# Fitting a minibinder to an NTP transferase domain

How can a small helical protein grip a surface where acidic side chains lie beside nonpolar ones and exposed backbone? Covering nonpolar groups is generally favorable, but any polar group stripped of water needs a new partner. A 69-residue minibinder faces this problem on an NTP transferase domain-containing protein from an Acidimicrobiia bacterium.

Target sequence: MTAALIIDFDQSPEVSDLLSSAVDDAKAAGLSPIIVVGADGPVGDSVWLLEDESSGGEPLSALQAALDLLDRERAADDVVVIDAAHGADPEHIAALIELSAGSPVVVTKYRYARALPVLLDSAVWSAVMALEDSALFGWIDSHPNVVGEEWVASAPRDTPAL

Starting binder: HNLTPEELRAALREEVRAEFRRRMKPITREFFRIYMARGDTASDELQAWVARERAPVPRDHRAAMRRVN

Structure prediction before any mutation:
Amino acid sequence: MTAALIIDFDQSPEVSDLLSSAVDDAKAAGLSPIIVVGADGPVGDSVWLLEDESSGGEPLSALQAALDLLDRERAADDVVVIDAAHGADPEHIAALIELSAGSPVVVTKYRYARALPVLLDSAVWSAVMALEDSALFGWIDSHPNVVGEEWVASAPRDTPAL
Amino acid sequence: HNLTPEELRAALREEVRAEFRRRMKPITREFFRIYMARGDTASDELQAWVARERAPVPRDHRAAMRRVN
């Protein structure tokens, strides 16, 4: 089973509408469970709320807490990390999952930039949970042997602070 | 316009390849779990084998075999 992790990197007051849309994208892609970081996110079947211990805490810490939760509950075998502000095309998510058969990390790529969504297979969760200081994309750059790339035509504007 | 027999066979082959990838994913997950756990202690041979030229990627495994003559 492939989970979704939906994170609001901008902490925007308007994010609640964007969270609903991102949850709908994840559901349309068949992701389960769907983890939303924060106490006031949308709820429903297969939607888990992950409370941010540090209140507006670091996005990497939220990812690591979600991986720990998924592993403890044996709830998924991999996870797609989604930026709440942008969501993700369900067909693009399906392409990430397809590539994950050969690559335990699958990144979205536009030209030279790596972006979200990113798929992380359980094979790499221990390594990701050991990371510090927003090091995920740097770690990806240093591990090309475990990384696949799925290209998009439209720019994701920014690489998040992961 | 109707699909030609060749186009229909290509579509069926792609569906079979997709099913094969789906079935092989747990096997490649276990391989990469071992690869990640052995990190700095992995033998030079294992690390070289994971390099793109020698990695056991289920999708491309058969393609590598066709080069042998």

All structures and binding effects here are computed, so treat them as presumably sensible estimates rather than measurements.

## Variant 1: K25L

Lys25, in the binder's first helix, forms a salt bridge with target Asp78, hydrogen-bonds to Ser100 and rests against Ala101. What does K25L do to affinity?

Prediction: It lowers it, and the starting design remains the current lead. No reliable binding arrangement emerges, probably because leucine can replace neither polar interaction.

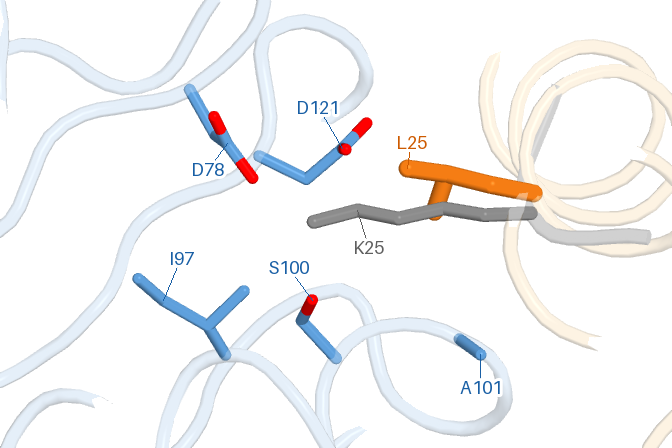
K25L, with the old side chain gray, the new one orange, and target Asp78, Ser100, Ala101 and Asp121 blue. In every panel, a dashed line is a polar contact in that particular model; the text follows the consensus of the predictions, so the two can differ.

## Variant 2: R38G and D40G

Binder Arg38, in helix 1, and Asp40, in the following loop, make no steady target contact. True or false: R38G with D40G favors binding.

Prediction: True, by a wide margin, and this becomes the current lead. Neither glycine engages the target. Binder His61 gains a hydrogen bond to the target's Asn145 backbone, while binder Met36 leaves target Val124 and Trp139. Glycine may ease the turn between the helices, but neither substitution can be credited alone.

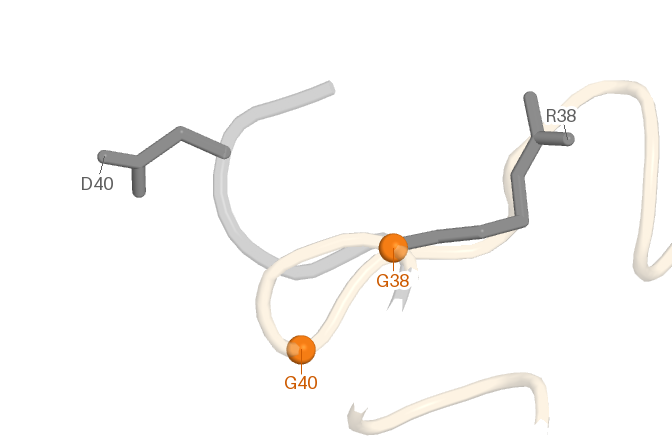
R38G and D40G, with no target residue close enough to draw.

## Variant 3: F32Y and H61Y

Binder Phe32, in helix 1, lies against target Pro104 and Val146; His61, in helix 2, bonds to target Asn145. F32Y with H61Y: keep or toss, binding-wise?

Prediction: Either, since binding is about the same; the current lead stays. The binder shifts, Tyr32 adds contacts with target Ala123 and Val124, and Tyr61 loses hold of the target. Gains and losses may cancel.

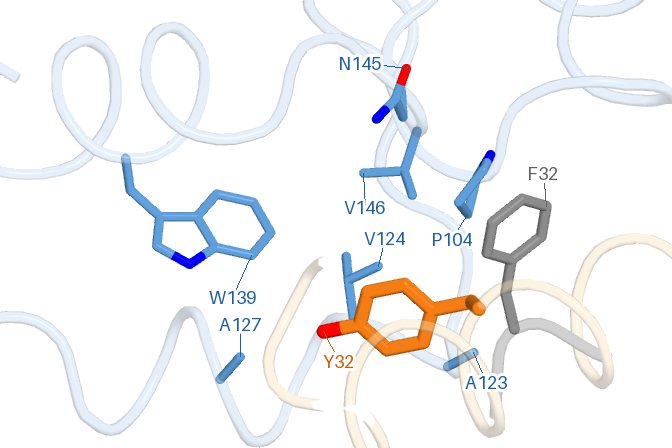
F32Y among target Pro104, Ala123, Val124, Trp139 and Val146.

## Variant 4: E45R

Binder Glu45, in helix 2, has no lasting target contact. With E45R, is the complex more or less stable?

Prediction: About equally stable, and the substitution is not adopted. Arg45 also finds no partner, which may explain the tolerance. Binder His61 loses its hydrogen bond to target Asn145, suggesting that this bond matters little.

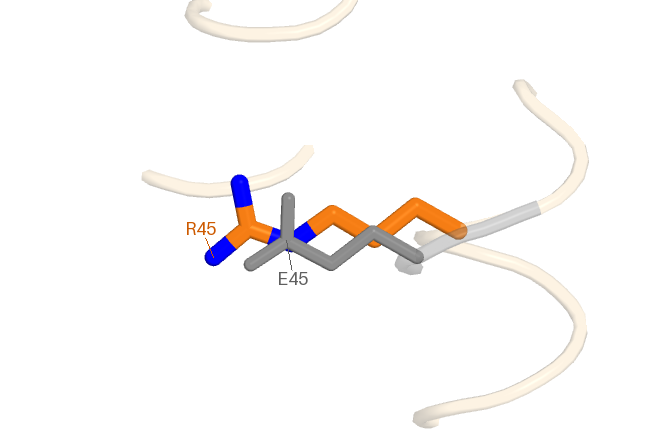
E45R, with no target residue within drawing range.

## Variant 5: E14K and F32W

Binder Glu14, in helix 1, sits near the like-charged target Glu98, while Phe32 touches target Pro104 and Val146. What do E14K and F32W together do to affinity?

Prediction: They lower it, and both are dropped. Lys14 makes no steady contact. Trp32 hydrogen-bonds to the target's Gly102 backbone, but binder Thr28 loses its packing against target Ala101 and Gly102. The larger ring may disturb the neighboring fit, though the two substitutions' effects cannot be separated.

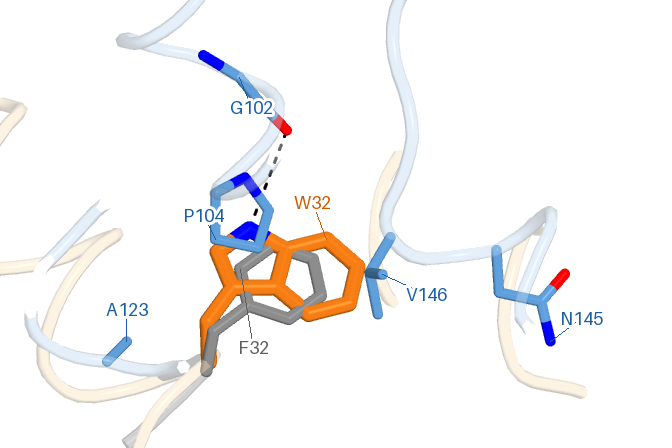
F32W beside target Gly102, Pro104, Asn145 and Val146.

## Variant 6: T28R

Binder Thr28, in helix 1, nestles against target Ala101 and Gly102 and hydrogen-bonds to the Ala101 backbone. True or false: T28R favors binding relative to the current lead.

Prediction: False; it strongly disfavors binding and is discarded. The binder cannot be placed with confidence. Arginine is probably too long for a spot where threonine's short side chain meets the target backbone.

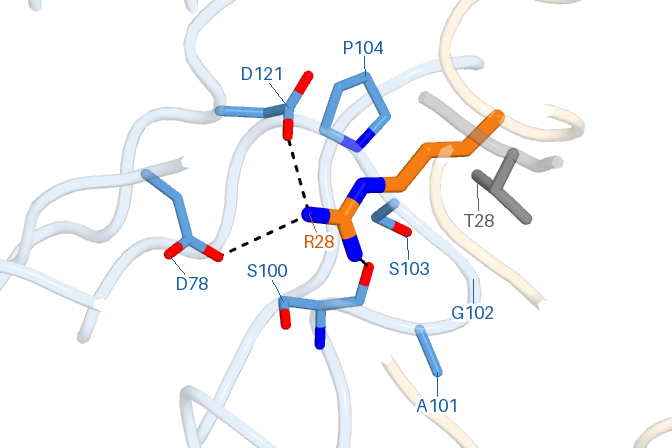
T28R near target Ala101, Gly102, Ser103 and Pro104.

## Variant 7: F32L and R33H

Binder Phe32 covers target Pro104 and Val146, and its helix neighbor Arg33 touches target Ala123. F32L with R33H: keep or toss?

Prediction: Toss; binding worsens greatly. No convincing complex forms. Leucine may cover the nonpolar patch less well than an aromatic ring, although R33H could also be responsible.

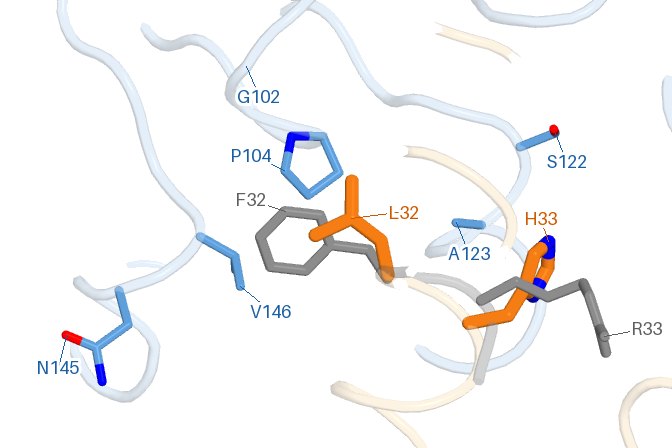
F32L and R33H with target Pro104, Ala123 and Val146.

## Variant 8: K25P and R29N

Binder Lys25 pairs with target Asp78. One turn along, Arg29 forms a salt bridge with target Asp121, hydrogen-bonds to Ser122 and touches Asp77. With K25P and R29N, is the complex more or less stable?

Prediction: Far less stable, so the current lead stands. The binder's placement becomes uncertain. Losing two positive charges opposite the aspartates is a likely cause, and proline may also distort the helix.

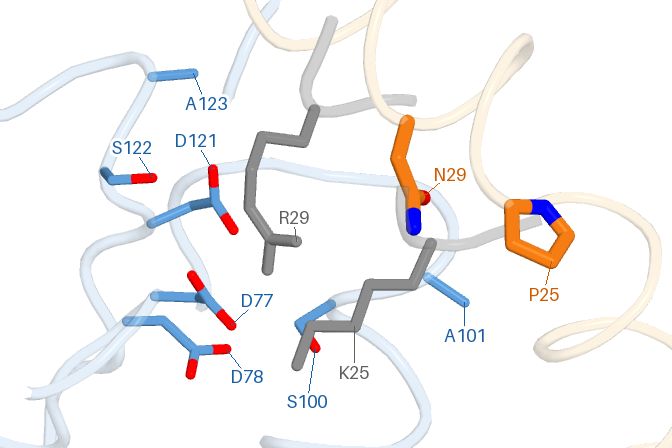
K25P and R29N, overlaid on the earlier pose, near target Asp77, Asp78, Ser100 and Asp121.

## Variant 9: R29Y and H61T

Binder Arg29 engages target Asp77, Asp121 and Ser122, while binder His61 meets target Asn145. What do R29Y and H61T do to affinity?

Prediction: They lower it sharply, and neither is kept. No dependable pose appears. Since an earlier variant tolerates replacing His61, the lost Arg29 salt bridge is the likelier cause, though it is not tested alone.

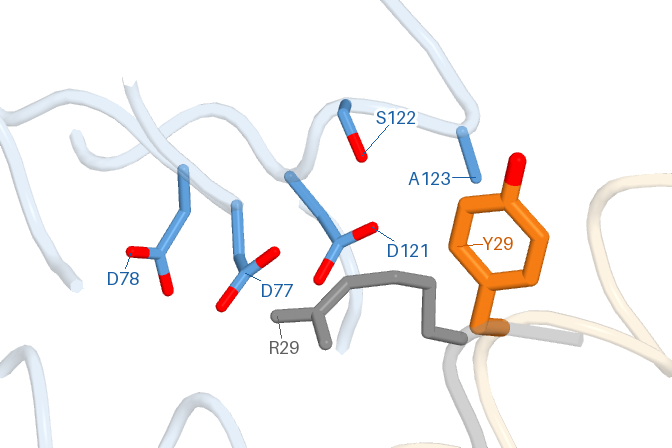
R29Y facing target Asp77, Asp121 and Ser122.

## Variant 10: K25L with the glycines present

In the current lead, Lys25 still contacts target Asp78, Ser100 and Ala101. True or false: K25L favors binding in this background.

Prediction: False; it disfavors binding, so lysine stays. Leu25 only grazes target Ser100, Ala101 and Asp121. Binder Arg21 gains hydrogen bonds to target Ile97 and Ser100 but loses its salt bridge with Glu98. Leucine again seems poorly matched to these polar surroundings.

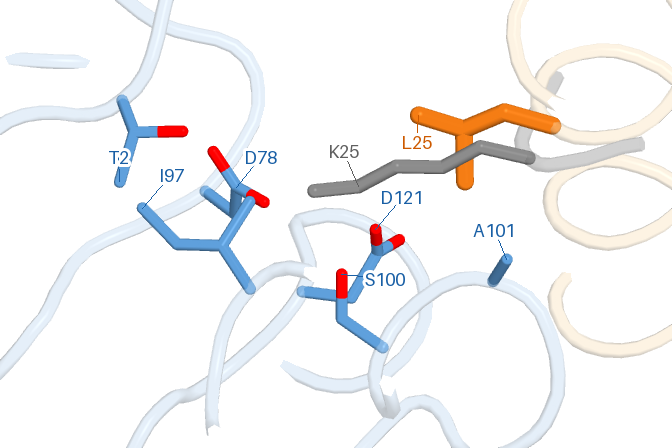
K25L amid target Asp78, Ile97, Ser100, Ala101 and Asp121.

## Variant 11: D60S

Binder Asp60, in helix 2, just brushes target Asn145. D60S: keep or toss, as far as binding goes?

Prediction: Toss; binding worsens. Ser60 has no steady target contact, and losing so faint a touch does not readily explain the result.

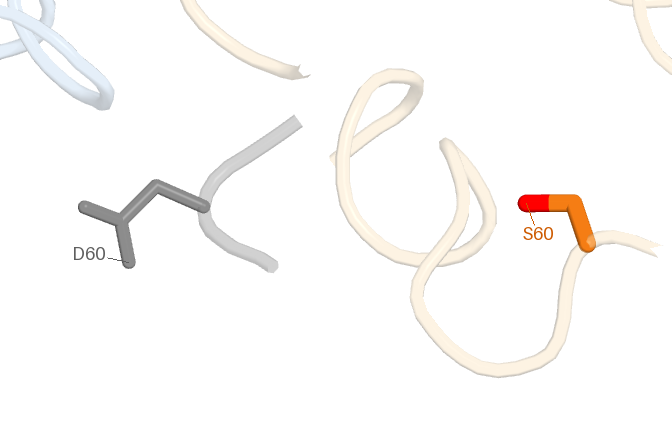
D60S, with the old binder overlaid on the new pose and no target residue close enough to show.

## Variant 12: E14A

Binder Glu14 lies close to target Glu98. If E14A goes in, is the complex more or less stable?

Prediction: Far more stable, making this the current lead. Ala14 has no steady contact itself, but the binder shifts: its Arg17, Phe20 and Arg21 gain packing against target Glu98, Ala101 and Ile97, respectively, while a few other contacts lapse. Relief of charge repulsion is the likely reason. E14K also removes that repulsion, but F32W may mask any benefit in that variant.

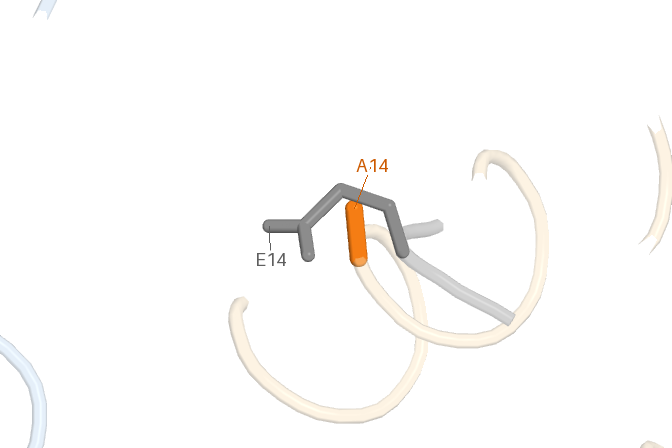
E14A, with the old binder superimposed on the new pose and no target residue in range.

## Variant 13: R21E and R29H

In helix 1, binder Arg21 and Arg29 form salt bridges with target Glu98 and Asp121, respectively. What do R21E and R29H do to affinity?

Prediction: They lower it greatly, so both arginines remain. In a shifted pose, Glu21 faces the like charge of target Glu98, and His29 holds Asp121 by a hydrogen bond in place of the salt bridge. Both changes plausibly weaken the electrostatic match.

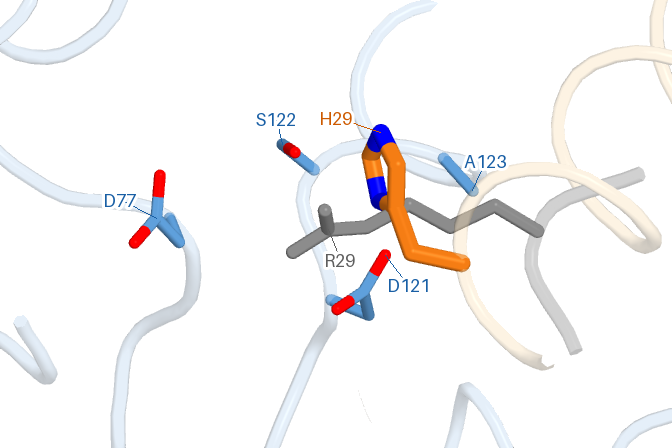
R29H beside target Asp77, Asp121, Ser122 and Ala123.

## Variant 14: E15A and P58K

Neither binder Glu15, in helix 1, nor Pro58, in helix 2, consistently touches the target. True or false: E15A with P58K favors binding.

Prediction: True, and the pair joins the current lead. Neither new residue engages the target, so contacts do not explain the gain. Replacing proline may steady helix 2, or a more positive binder may suit the acidic site.

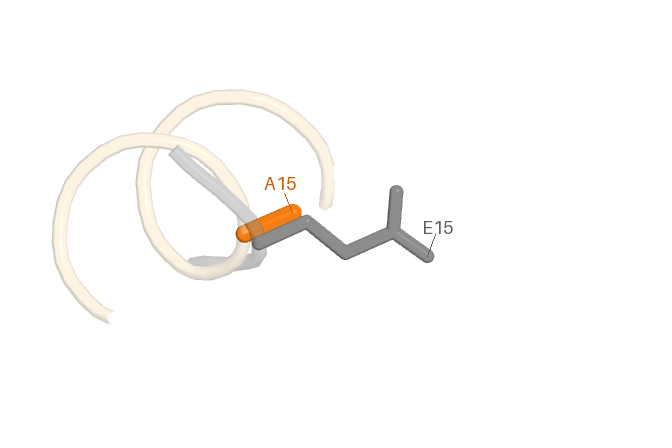
E15A, with no target residue near enough to appear.

## Variant 15: A15E

Binder Ala15 has no target partner, and A15E restores the original glutamate while retaining Lys58. Keep or toss?

Prediction: Either. Binding is essentially unaffected, and the current lead keeps alanine. Glu15 again makes no steady contact, and the result points to P58K as the main source of the preceding gain.

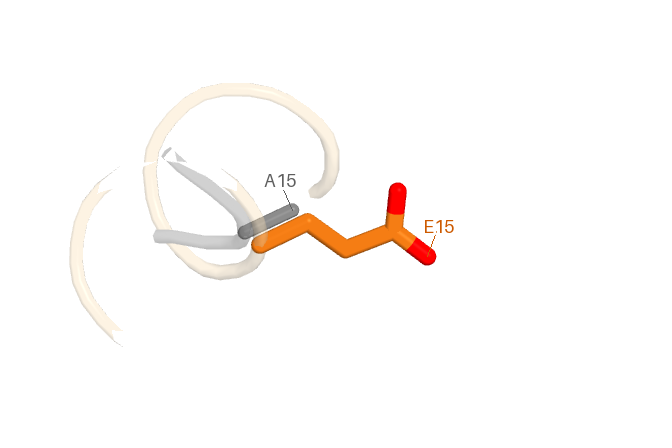
A15E, with no target residue close enough to include.

## Variant 16: K25E

Binder Lys25 now forms salt bridges with target Asp78 and Asp121 and hydrogen-bonds to Ser100. With K25E, is the complex more or less stable?

Prediction: Much less stable, and the substitution is rejected. Glu25 has no steady contact, the binder shifts, and its Arg21 loses the salt bridge with target Glu98, although binder Arg17 gains one. Repulsion from the two aspartates is the probable cause.

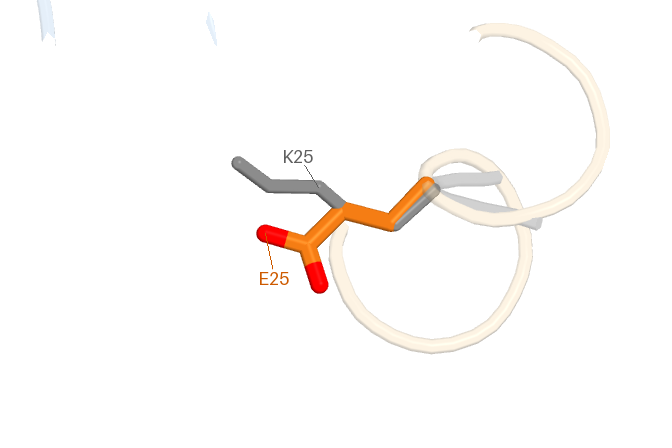
K25E, with the old binder overlaid on the new pose and no target residue near enough to draw.

## What this target wants from a binder

The best design carries E14A, E15A, R38G, D40G and P58K, and is predicted to bind far better than the start.

Final binder: HNLTPEELRAALRAAVRAEFRRRMKPITREFFRIYMAGGGTASDELQAWVARERAPVKRDHRAAMRRVN

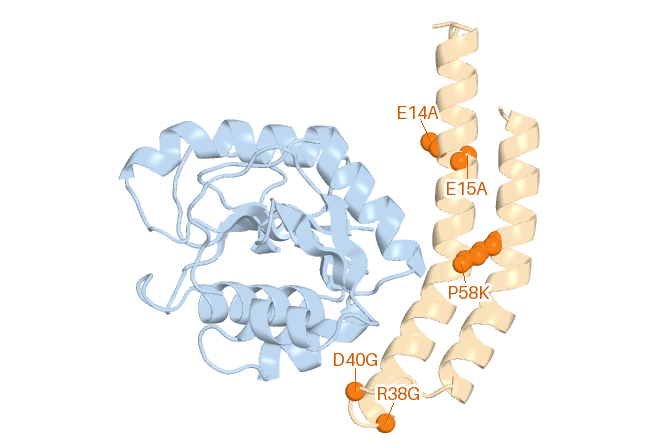
The final complex, with the target pale blue, the binder pale orange and side chains that differ from the start as orange spheres.

The predictions favor an interface carried mainly by helix 1, with positive side chains opposite the target's acids: binder Arg21 at target Glu98, Lys25 at Asp78 and Asp121, and Arg29 at Asp121. They also favor a small hydrogen-bonding residue, Thr28, against the target's Ala101 backbone, and a medium-sized aromatic ring at binder position 32 over target Pro104, Ala123, Val124, Trp139 and Val146. In the modelled complex, binder Phe20 and Met24 add packing on target Ala101, and binder Phe31 and Tyr35 on Val146, though no variant tests them.

Away from direct contact, the predictions favor alanine at binder position 14, the glycine pair at 38 and 40, lysine over proline at 58, and retaining Asp60. They argue against acidic side chains facing the target's carboxylates, leucine at 25 and a long side chain at 28. Less certainly, because these come only in paired substitutions, they also disfavor proline at 25, replacing Arg29, and leucine or tryptophan at 32.